Designing a minibinder for a TIGR02450 family Trp-rich protein

A surface that mixes hydrophobic and charged side chains poses a double problem: a binder must cover the former without leaving the latter deprived of water or a partner. Such a site lies across the strands and loops of this target, a TIGR02450 family Trp-rich protein from Pseudomonadota (the sequence may represent one domain).

Target sequence: MSTKINPKKLLLSKWTAVAPRNKEKHFIVTKLLLPENPPTPLEFIELEAVYSKRVHVLPWRALNDTAAWRPGWH

The starting design is a helical minibinder of 81 residues: SENRAEALAVLAAGKPSPKQRRKVFRKVRRKMFRELKKIYPNMSKKSISKHASRLAAKIVKNRPIAFMAQVLAEEDEDEDD

The predicted pose of the binder on its target:
């Protein structure tokens, strides 16, 4: 548990799924889904699987789960 | 160096020219191609190039001028196959 994520710095960050599914191992954050009401904090991001081009919407905090995600492309 | 001088000119201008935008795109695409080749060594160069171009376009879109200048200041890399 050595990584503290700053959600404002997630755009274009690279991620590896620890247990890949559907041939989707390598990912990149392509969009921060900013809420329309400014005091509301960022909750959701678009994470794109590099190989399939499939875009997944998930809470950015899901990337804190080191059993599921590693920073960088490995 | 010429690259550093170009980066400083972009910062002074407050935005990159169309030629400088193309240069940034090419530099980012080249880096992305190399990173993708490492993780997909058996993927064809044509397919890697398509992914690299798509990701490079997303990477350079709407980036602040400091990012553009930083990329322009970087030295050109050797060709590796």
């Amino acid at each position: 548990m050595s990584t503290k994520i700053n959600p404002k710095k997630l755009l274009l960050s690279k991620w590896t799924a620890v247990a890949p599914r559907n041939k989707e191992k390598h990912f990149i954050v392509t969009k921060l889904l900013l809420p329309e009401n400014p005091p509301t904090p960022l909750e959701f991001i678009e994470l794109e699987a590099v190989y399939s081009k499939r875009v997944h919407v998930l809470p950015w905090r899901a990337l804190n789960d080191t059993a599921a995600w590693r920073p960088g492309w490995h | 160096s010429e690259n550093r001088a170009e980066a400083l000119a972009v910062l002074a201008a407050g935005k990159p020219s169309p030629k400088q935008r193309r240069k940034v795109f090419r530099k980012v695409r080249r880096k992305m191609f190399r990173e993708l080749k490492k993780i997909y060594p058996n993927m064809s160069k044509k397919s890697i190039s398509k992914h690299a171009s798509r990701l490079a376009a997303k990477i350079v879109k709407n980036r602040p001028i400091a990012f553009m200048a930083q990329v322009l200041a970087e030295e050109d890399e050797d060709e590796d196959d």

Initially, binder helix 2 sets Met32, Glu35, Leu36 and Ile39 against target Trp73, and Glu35 forms a salt bridge with target Lys14. On helix 3, His51 meets the target's Val50–Lys53 segment, Arg54 and Lys58 pair with target Glu48, and Ile59 rests on target Leu12.

All structures and effects on binding here come from computation, not experiment. Each design is compared with the baseline from which it is made, the best design so far.

1. With His51Asn, predicted affinity falls. The histidine hydrogen-bonds to the backbone of target Val50 and lies against target Tyr51 and Lys53. The smaller asparagine may fill this space less well, but the variant cannot be placed reliably on the target.

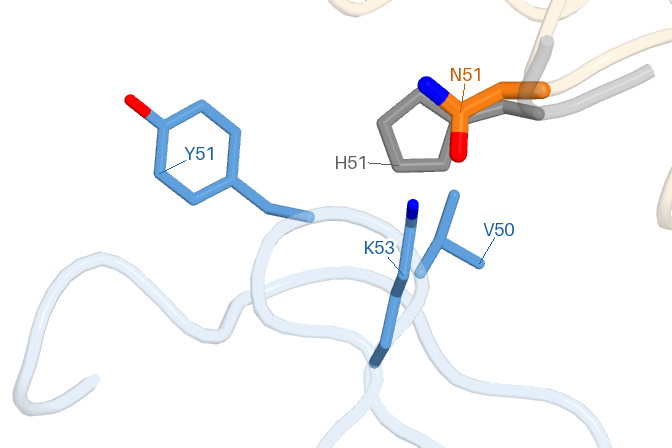
His51Asn, with the old side chain gray, the new one orange, and target Val50, Tyr51 and Lys53 blue. In every panel, a dashed line is a polar contact in that particular model; the text counts only contacts that most of the models share.

2. Arg54His/Lys58Tyr is predicted to be harmful. Both original residues form salt bridges with target Glu48, which largely neutral rings would be unlikely to replace. This remains an inference, since the new binding geometry is uncertain.

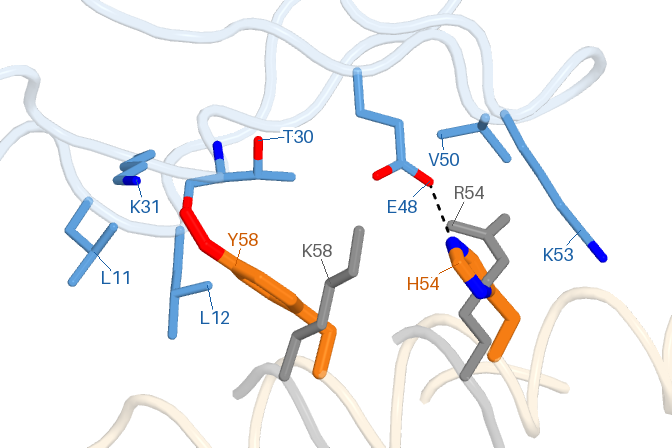
Arg54His/Lys58Tyr near target Thr30, Glu48 and Lys53.

3. For Arg54Asp/Ile59Trp, predicted affinity is lower. Aspartate could repel target Glu48, and tryptophan could crowd the place where isoleucine meets target Leu12. No dependable structure emerges to support either explanation, and the starting design remains the baseline.

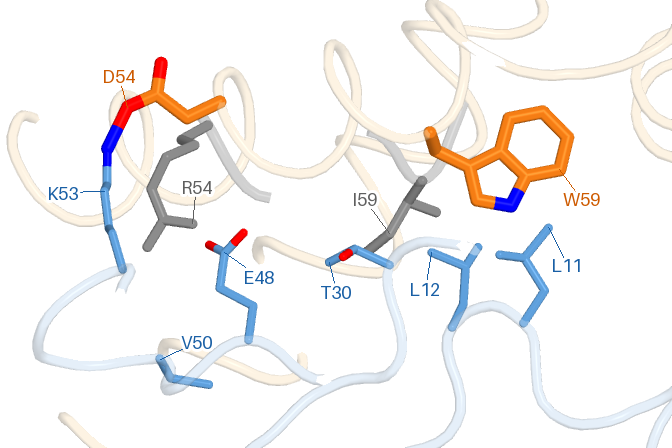
Arg54Asp/Ile59Trp near target Leu12, Thr30 and Glu48.

4. With Phe67Gln, predicted affinity rises. The phenylalanine on helix 4 has no lasting target contact, whereas glutamine hydrogen-bonds to the backbone of target Lys8 and leans on target Leu11. Its amide seems to suit this accessible backbone, although the binder also shifts, moving its Met32 from target Trp73 to Leu12 and Ile28. This design becomes the baseline.

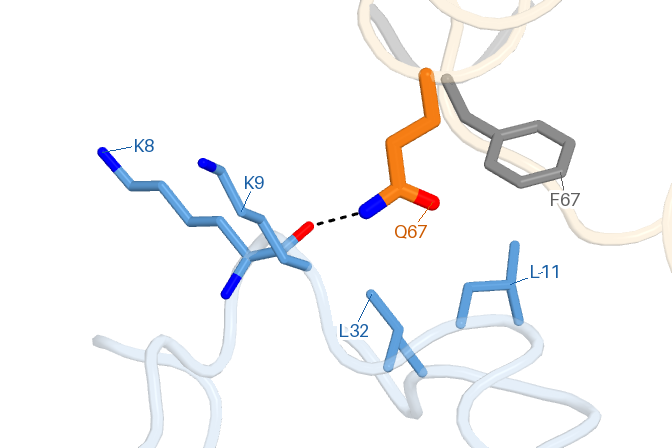
Phe67Gln near target Lys8, Lys9 and Leu11, with the old binder superimposed on the new pose.

5. Glu35Gln/Ile39Met makes predicted affinity fall sharply. Glutamine lacks the charge that pairs with target Lys14, and flexible methionine may fit target His26 and Trp73 less snugly than isoleucine. The new contacts cannot be assigned with confidence.

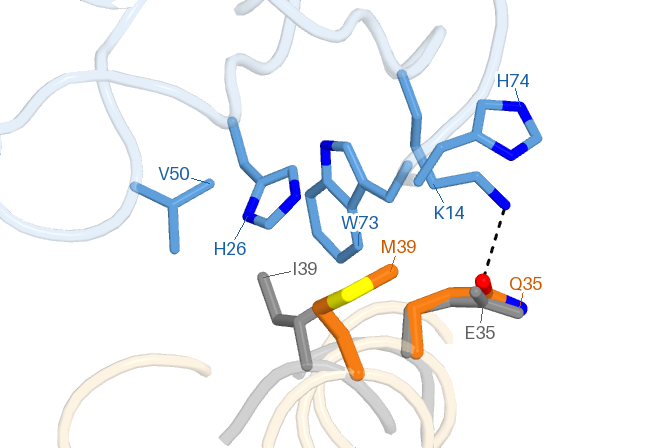
Glu35Gln/Ile39Met beside target Lys14, His26 and Trp73.

6. Lys58Ser/Asn62Glu lowers predicted affinity. Serine offers target Glu48 a hydrogen bond in place of a salt bridge and no longer reaches target Thr30, while binder position 62 loses touch with target Lys31. The binder shifts and gains hydrogen bonds elsewhere, apparently without making up the loss.

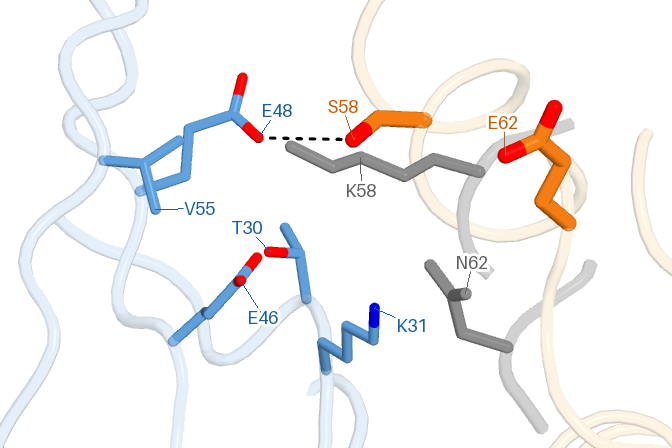
Lys58Ser/Asn62Glu beside target Thr30, Lys31 and Glu48.

7. Lys58Glu/Ile59Trp is predicted to be very harmful. An acid replaces a partner of target Glu48, and a bulky ring replaces the isoleucine nestled among target Leu11, Leu12 and Thr30. Repulsion and crowding are both plausible, though the modelled complex is too uncertain to show either.

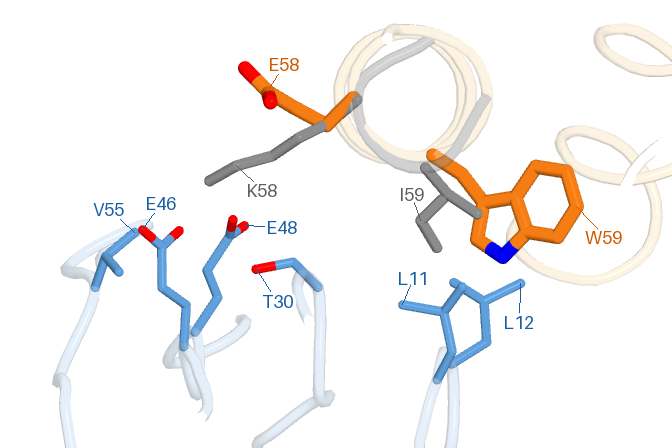
Lys58Glu/Ile59Trp with target Leu11, Leu12, Thr30 and Glu48.

8. For Glu35Leu/Ile39Phe, predicted affinity is much lower. Leucine cannot keep the salt bridge to target Lys14, and phenylalanine may be too large beside target His26 and Trp73. The binder's placement is unresolved, but hydrophobicity alone seems insufficient at this patch.

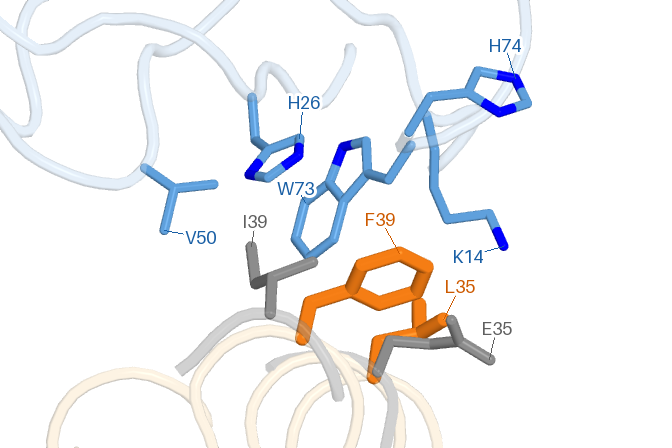
Glu35Leu/Ile39Phe with target Lys14, His26 and Trp73.

9. With Ile39Asp/Ala69Leu, predicted affinity falls. Aspartate stays against target Trp73 and gains a salt bridge to target Lys14, but gives up target His26. Binder position 69 makes no persistent contact in either form, so the likelier cost is the loss of isoleucine's nonpolar surface.

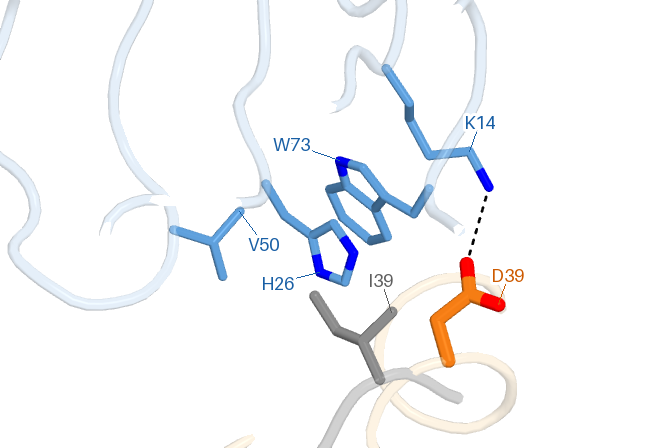
Ile39Asp among target Lys14, His26 and Trp73.

10. His51Val/Pro64Thr is predicted to be harmful. Histidine lies against target Val50 and Lys53, whereas valine only grazes Val50. Threonine loses proline's faint contacts with target Leu11 and Leu34, and the binder shifts, so either change may contribute.

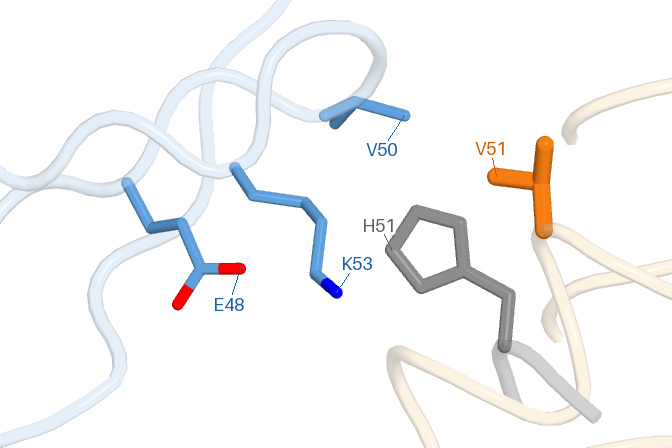
His51Val near target Glu48, Val50 and Lys53.

11. For His51Glu/Arg63Gly, predicted affinity is higher. Glutamate forms a salt bridge with target Lys53, while glycine keeps only a trace of arginine's contact with target Leu11. The new charge pair may outweigh both the nearness of the like-charged target Glu48 and the loss of that residue's bridge to binder Lys58. Neither change is tested alone, and both enter the baseline.

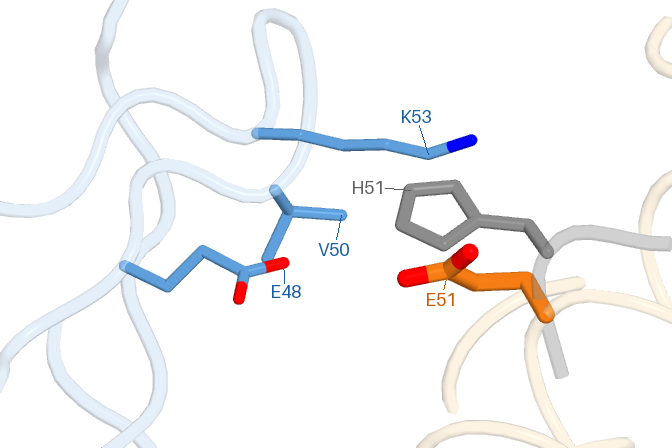
His51Glu near target Glu48, Val50 and Lys53.

12. Ile39Ala/Lys50Ser gives lower predicted affinity. Alanine still touches target Trp73 but falls short of target His26, and binder Tyr40 swaps target Tyr51 for His26. Binder position 50 has no stable partner before or after, which points to the smaller side chain at 39.

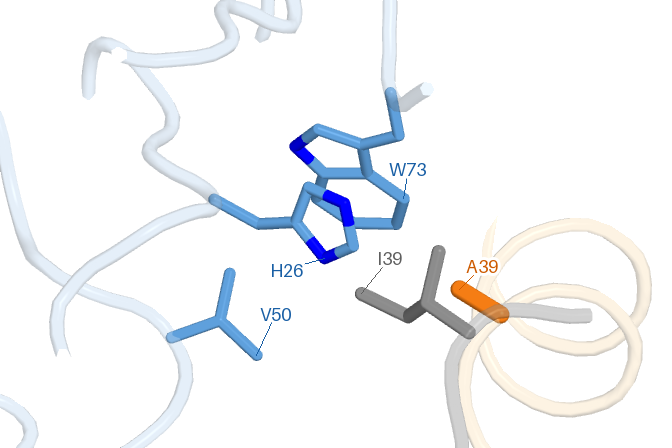
Ile39Ala beside target His26, Val50 and Trp73.

13. With Ile39Val/Gln67Lys, predicted affinity falls steeply. Valine retains the contacts with target His26 and Trp73. The baseline's glutamine now hydrogen-bonds to the backbone of target Leu11, whereas lysine merely brushes target Lys8, Lys9 and Leu11. Losing that bond and adding positive charge near lysines could explain the fall, although valine may share the blame.

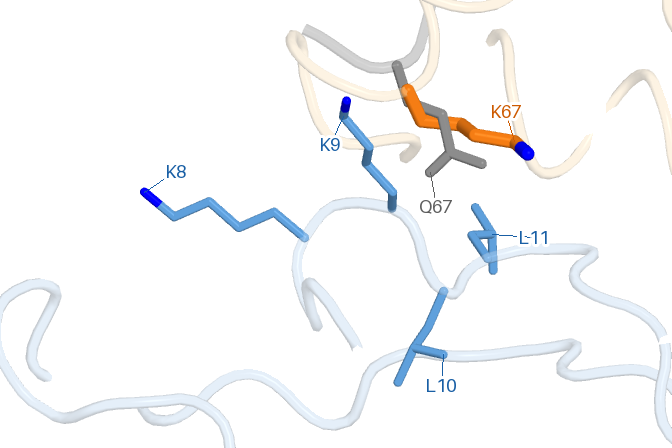
Gln67Lys alongside target Lys8, Lys9 and Leu11.

14. Glu35Thr is predicted to be very harmful. Glutamate lies along target Lys14 and Trp73, and the short, neutral threonine has neither its reach nor its charge. No trustworthy arrangement is found for the variant, but this lone change shows that position 35 matters in its own right.

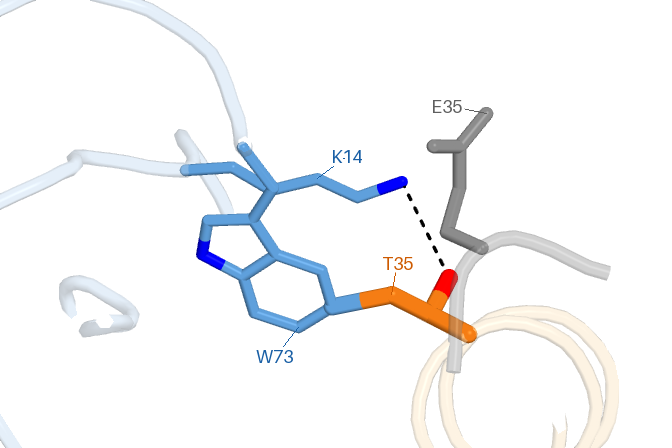
Glu35Thr beside target Lys14 and Trp73.

15. For Met32Leu/Ser47Ala, predicted affinity is lower. Methionine spans target Leu12, Ile28 and Trp73, while leucine reaches only Leu12. Binder position 47 holds no regular contact in either form, and binder Lys58 regains its bridge to target Glu48. These mixed effects leave the cause unclear.

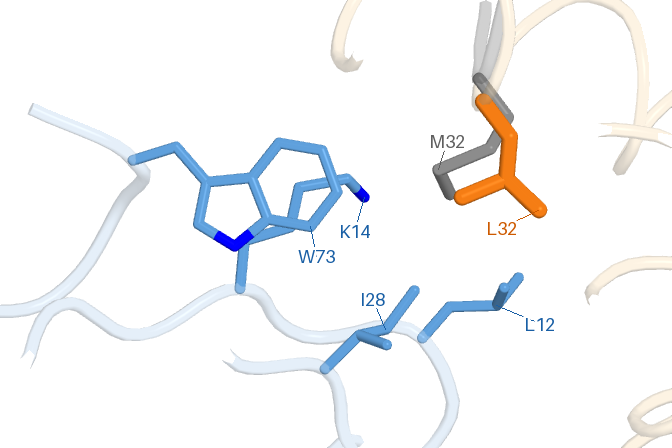
Met32Leu with target Leu12, Ile28 and Trp73.

16. Met32Leu/Gly63Met is predicted to be helpful. Leucine again touches only target Leu12, but the new methionine settles against target Leu11, which glycine scarcely reaches. Because design 15 shares Met32Leu and loses ground, this added hydrophobic contact is the likelier source of the gain. Both changes pass into the baseline.

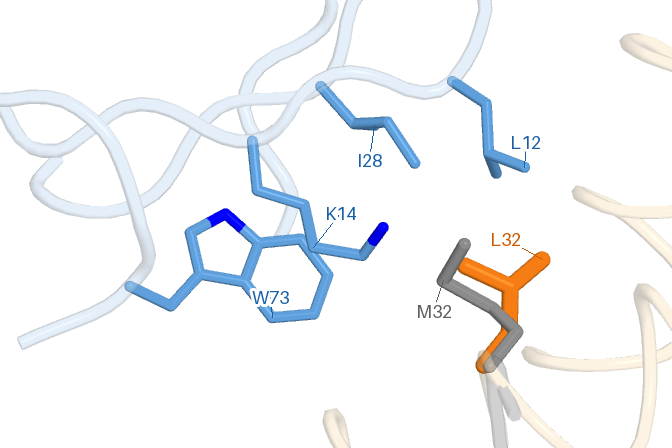
Met32Leu near target Leu12, Lys14, Ile28 and Trp73.

17. With Ile39Val/Lys58His, predicted affinity falls. Valine keeps its contacts with target His26 and Trp73, and histidine still meets target Thr30, but the salt bridge from position 58 to target Glu48 disappears. That loss is a plausible cause, though valine's smaller size may also count.

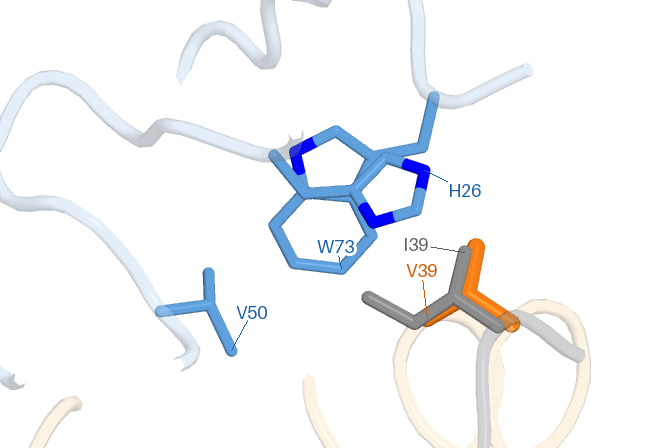
Ile39Val beside target His26, Val50 and Trp73.

18. Lys58His/Gln67Trp lowers predicted affinity. Histidine again forfeits the bridge to target Glu48. Tryptophan lies against target Lys9 and Leu11 and hydrogen-bonds to the target backbone at Lys8 instead of Leu11. Its own effect cannot be separated from that of the lost charge.

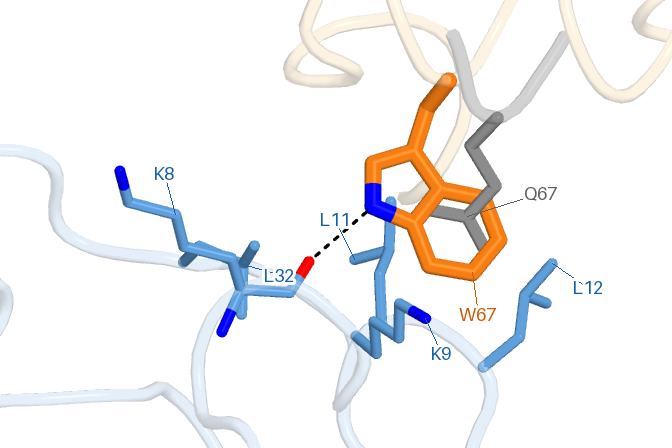
Gln67Trp alongside target Lys8, Lys9 and Leu11.

19. For Leu32His, predicted affinity is far lower. Leucine sits against target Leu12, whereas histidine only skims target Leu12, Lys14 and Ile28. A polar ring appears to be a poor substitute for an aliphatic side chain on this largely hydrophobic patch.

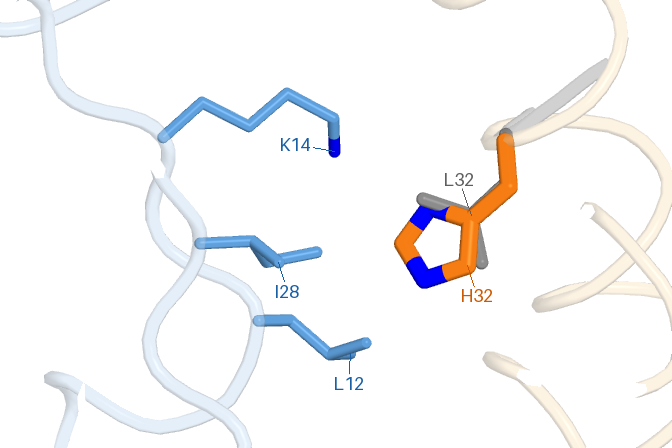
Leu32His near target Leu12, Lys14 and Ile28.

Design 16 ranks best overall, with a predicted affinity far higher than that of the start. Its net changes are Met32Leu/His51Glu/Arg63Met/Phe67Gln.

Final sequence: SENRAEALAVLAAGKPSPKQRRKVFRKVRRKLFRELKKIYPNMSKKSISKEASRLAAKIVKNMPIAQMAQVLAEEDEDEDD

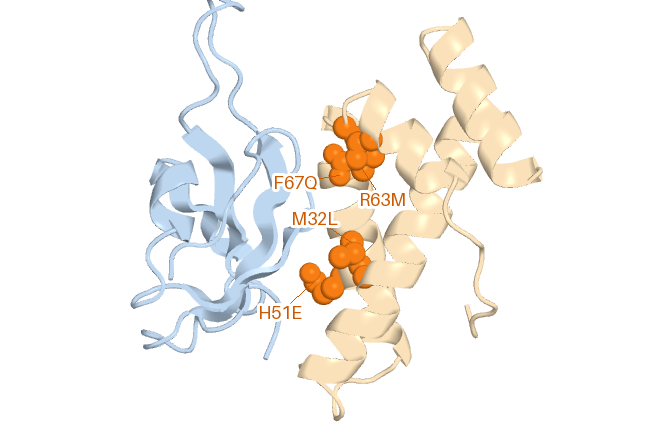
The final complex, with the target pale blue, the binder pale orange and side chains that differ from the start as orange spheres.

The predictions favor a binder that combines aliphatic contacts with matched charges. On helix 2, they favor Glu35 against target Lys14 and Trp73, Ile39 against target His26 and Trp73, and leucine or methionine at 32 against target Leu12. Binder Val28 and Leu36 add to this surface but are never varied. On helix 3, the preferred pattern is Glu51 opposite target Lys53, Arg54 and Lys58 around target Glu48, and Ile59 among target Leu11, Leu12, Ile28 and Thr30. Beyond that helix, binder Met63 covers target Leu11, and the neutral amide of binder Gln67 bonds to the target backbone.

Single changes argue against histidine at binder position 32, threonine at 35, asparagine at 51 and phenylalanine at 67. Paired changes suggest, less firmly, that a design should avoid removing or reversing the positive charges at 54 and 58, replacing Ile39, putting tryptophan at 59, or placing lysine at 67 beside the target's own lysines.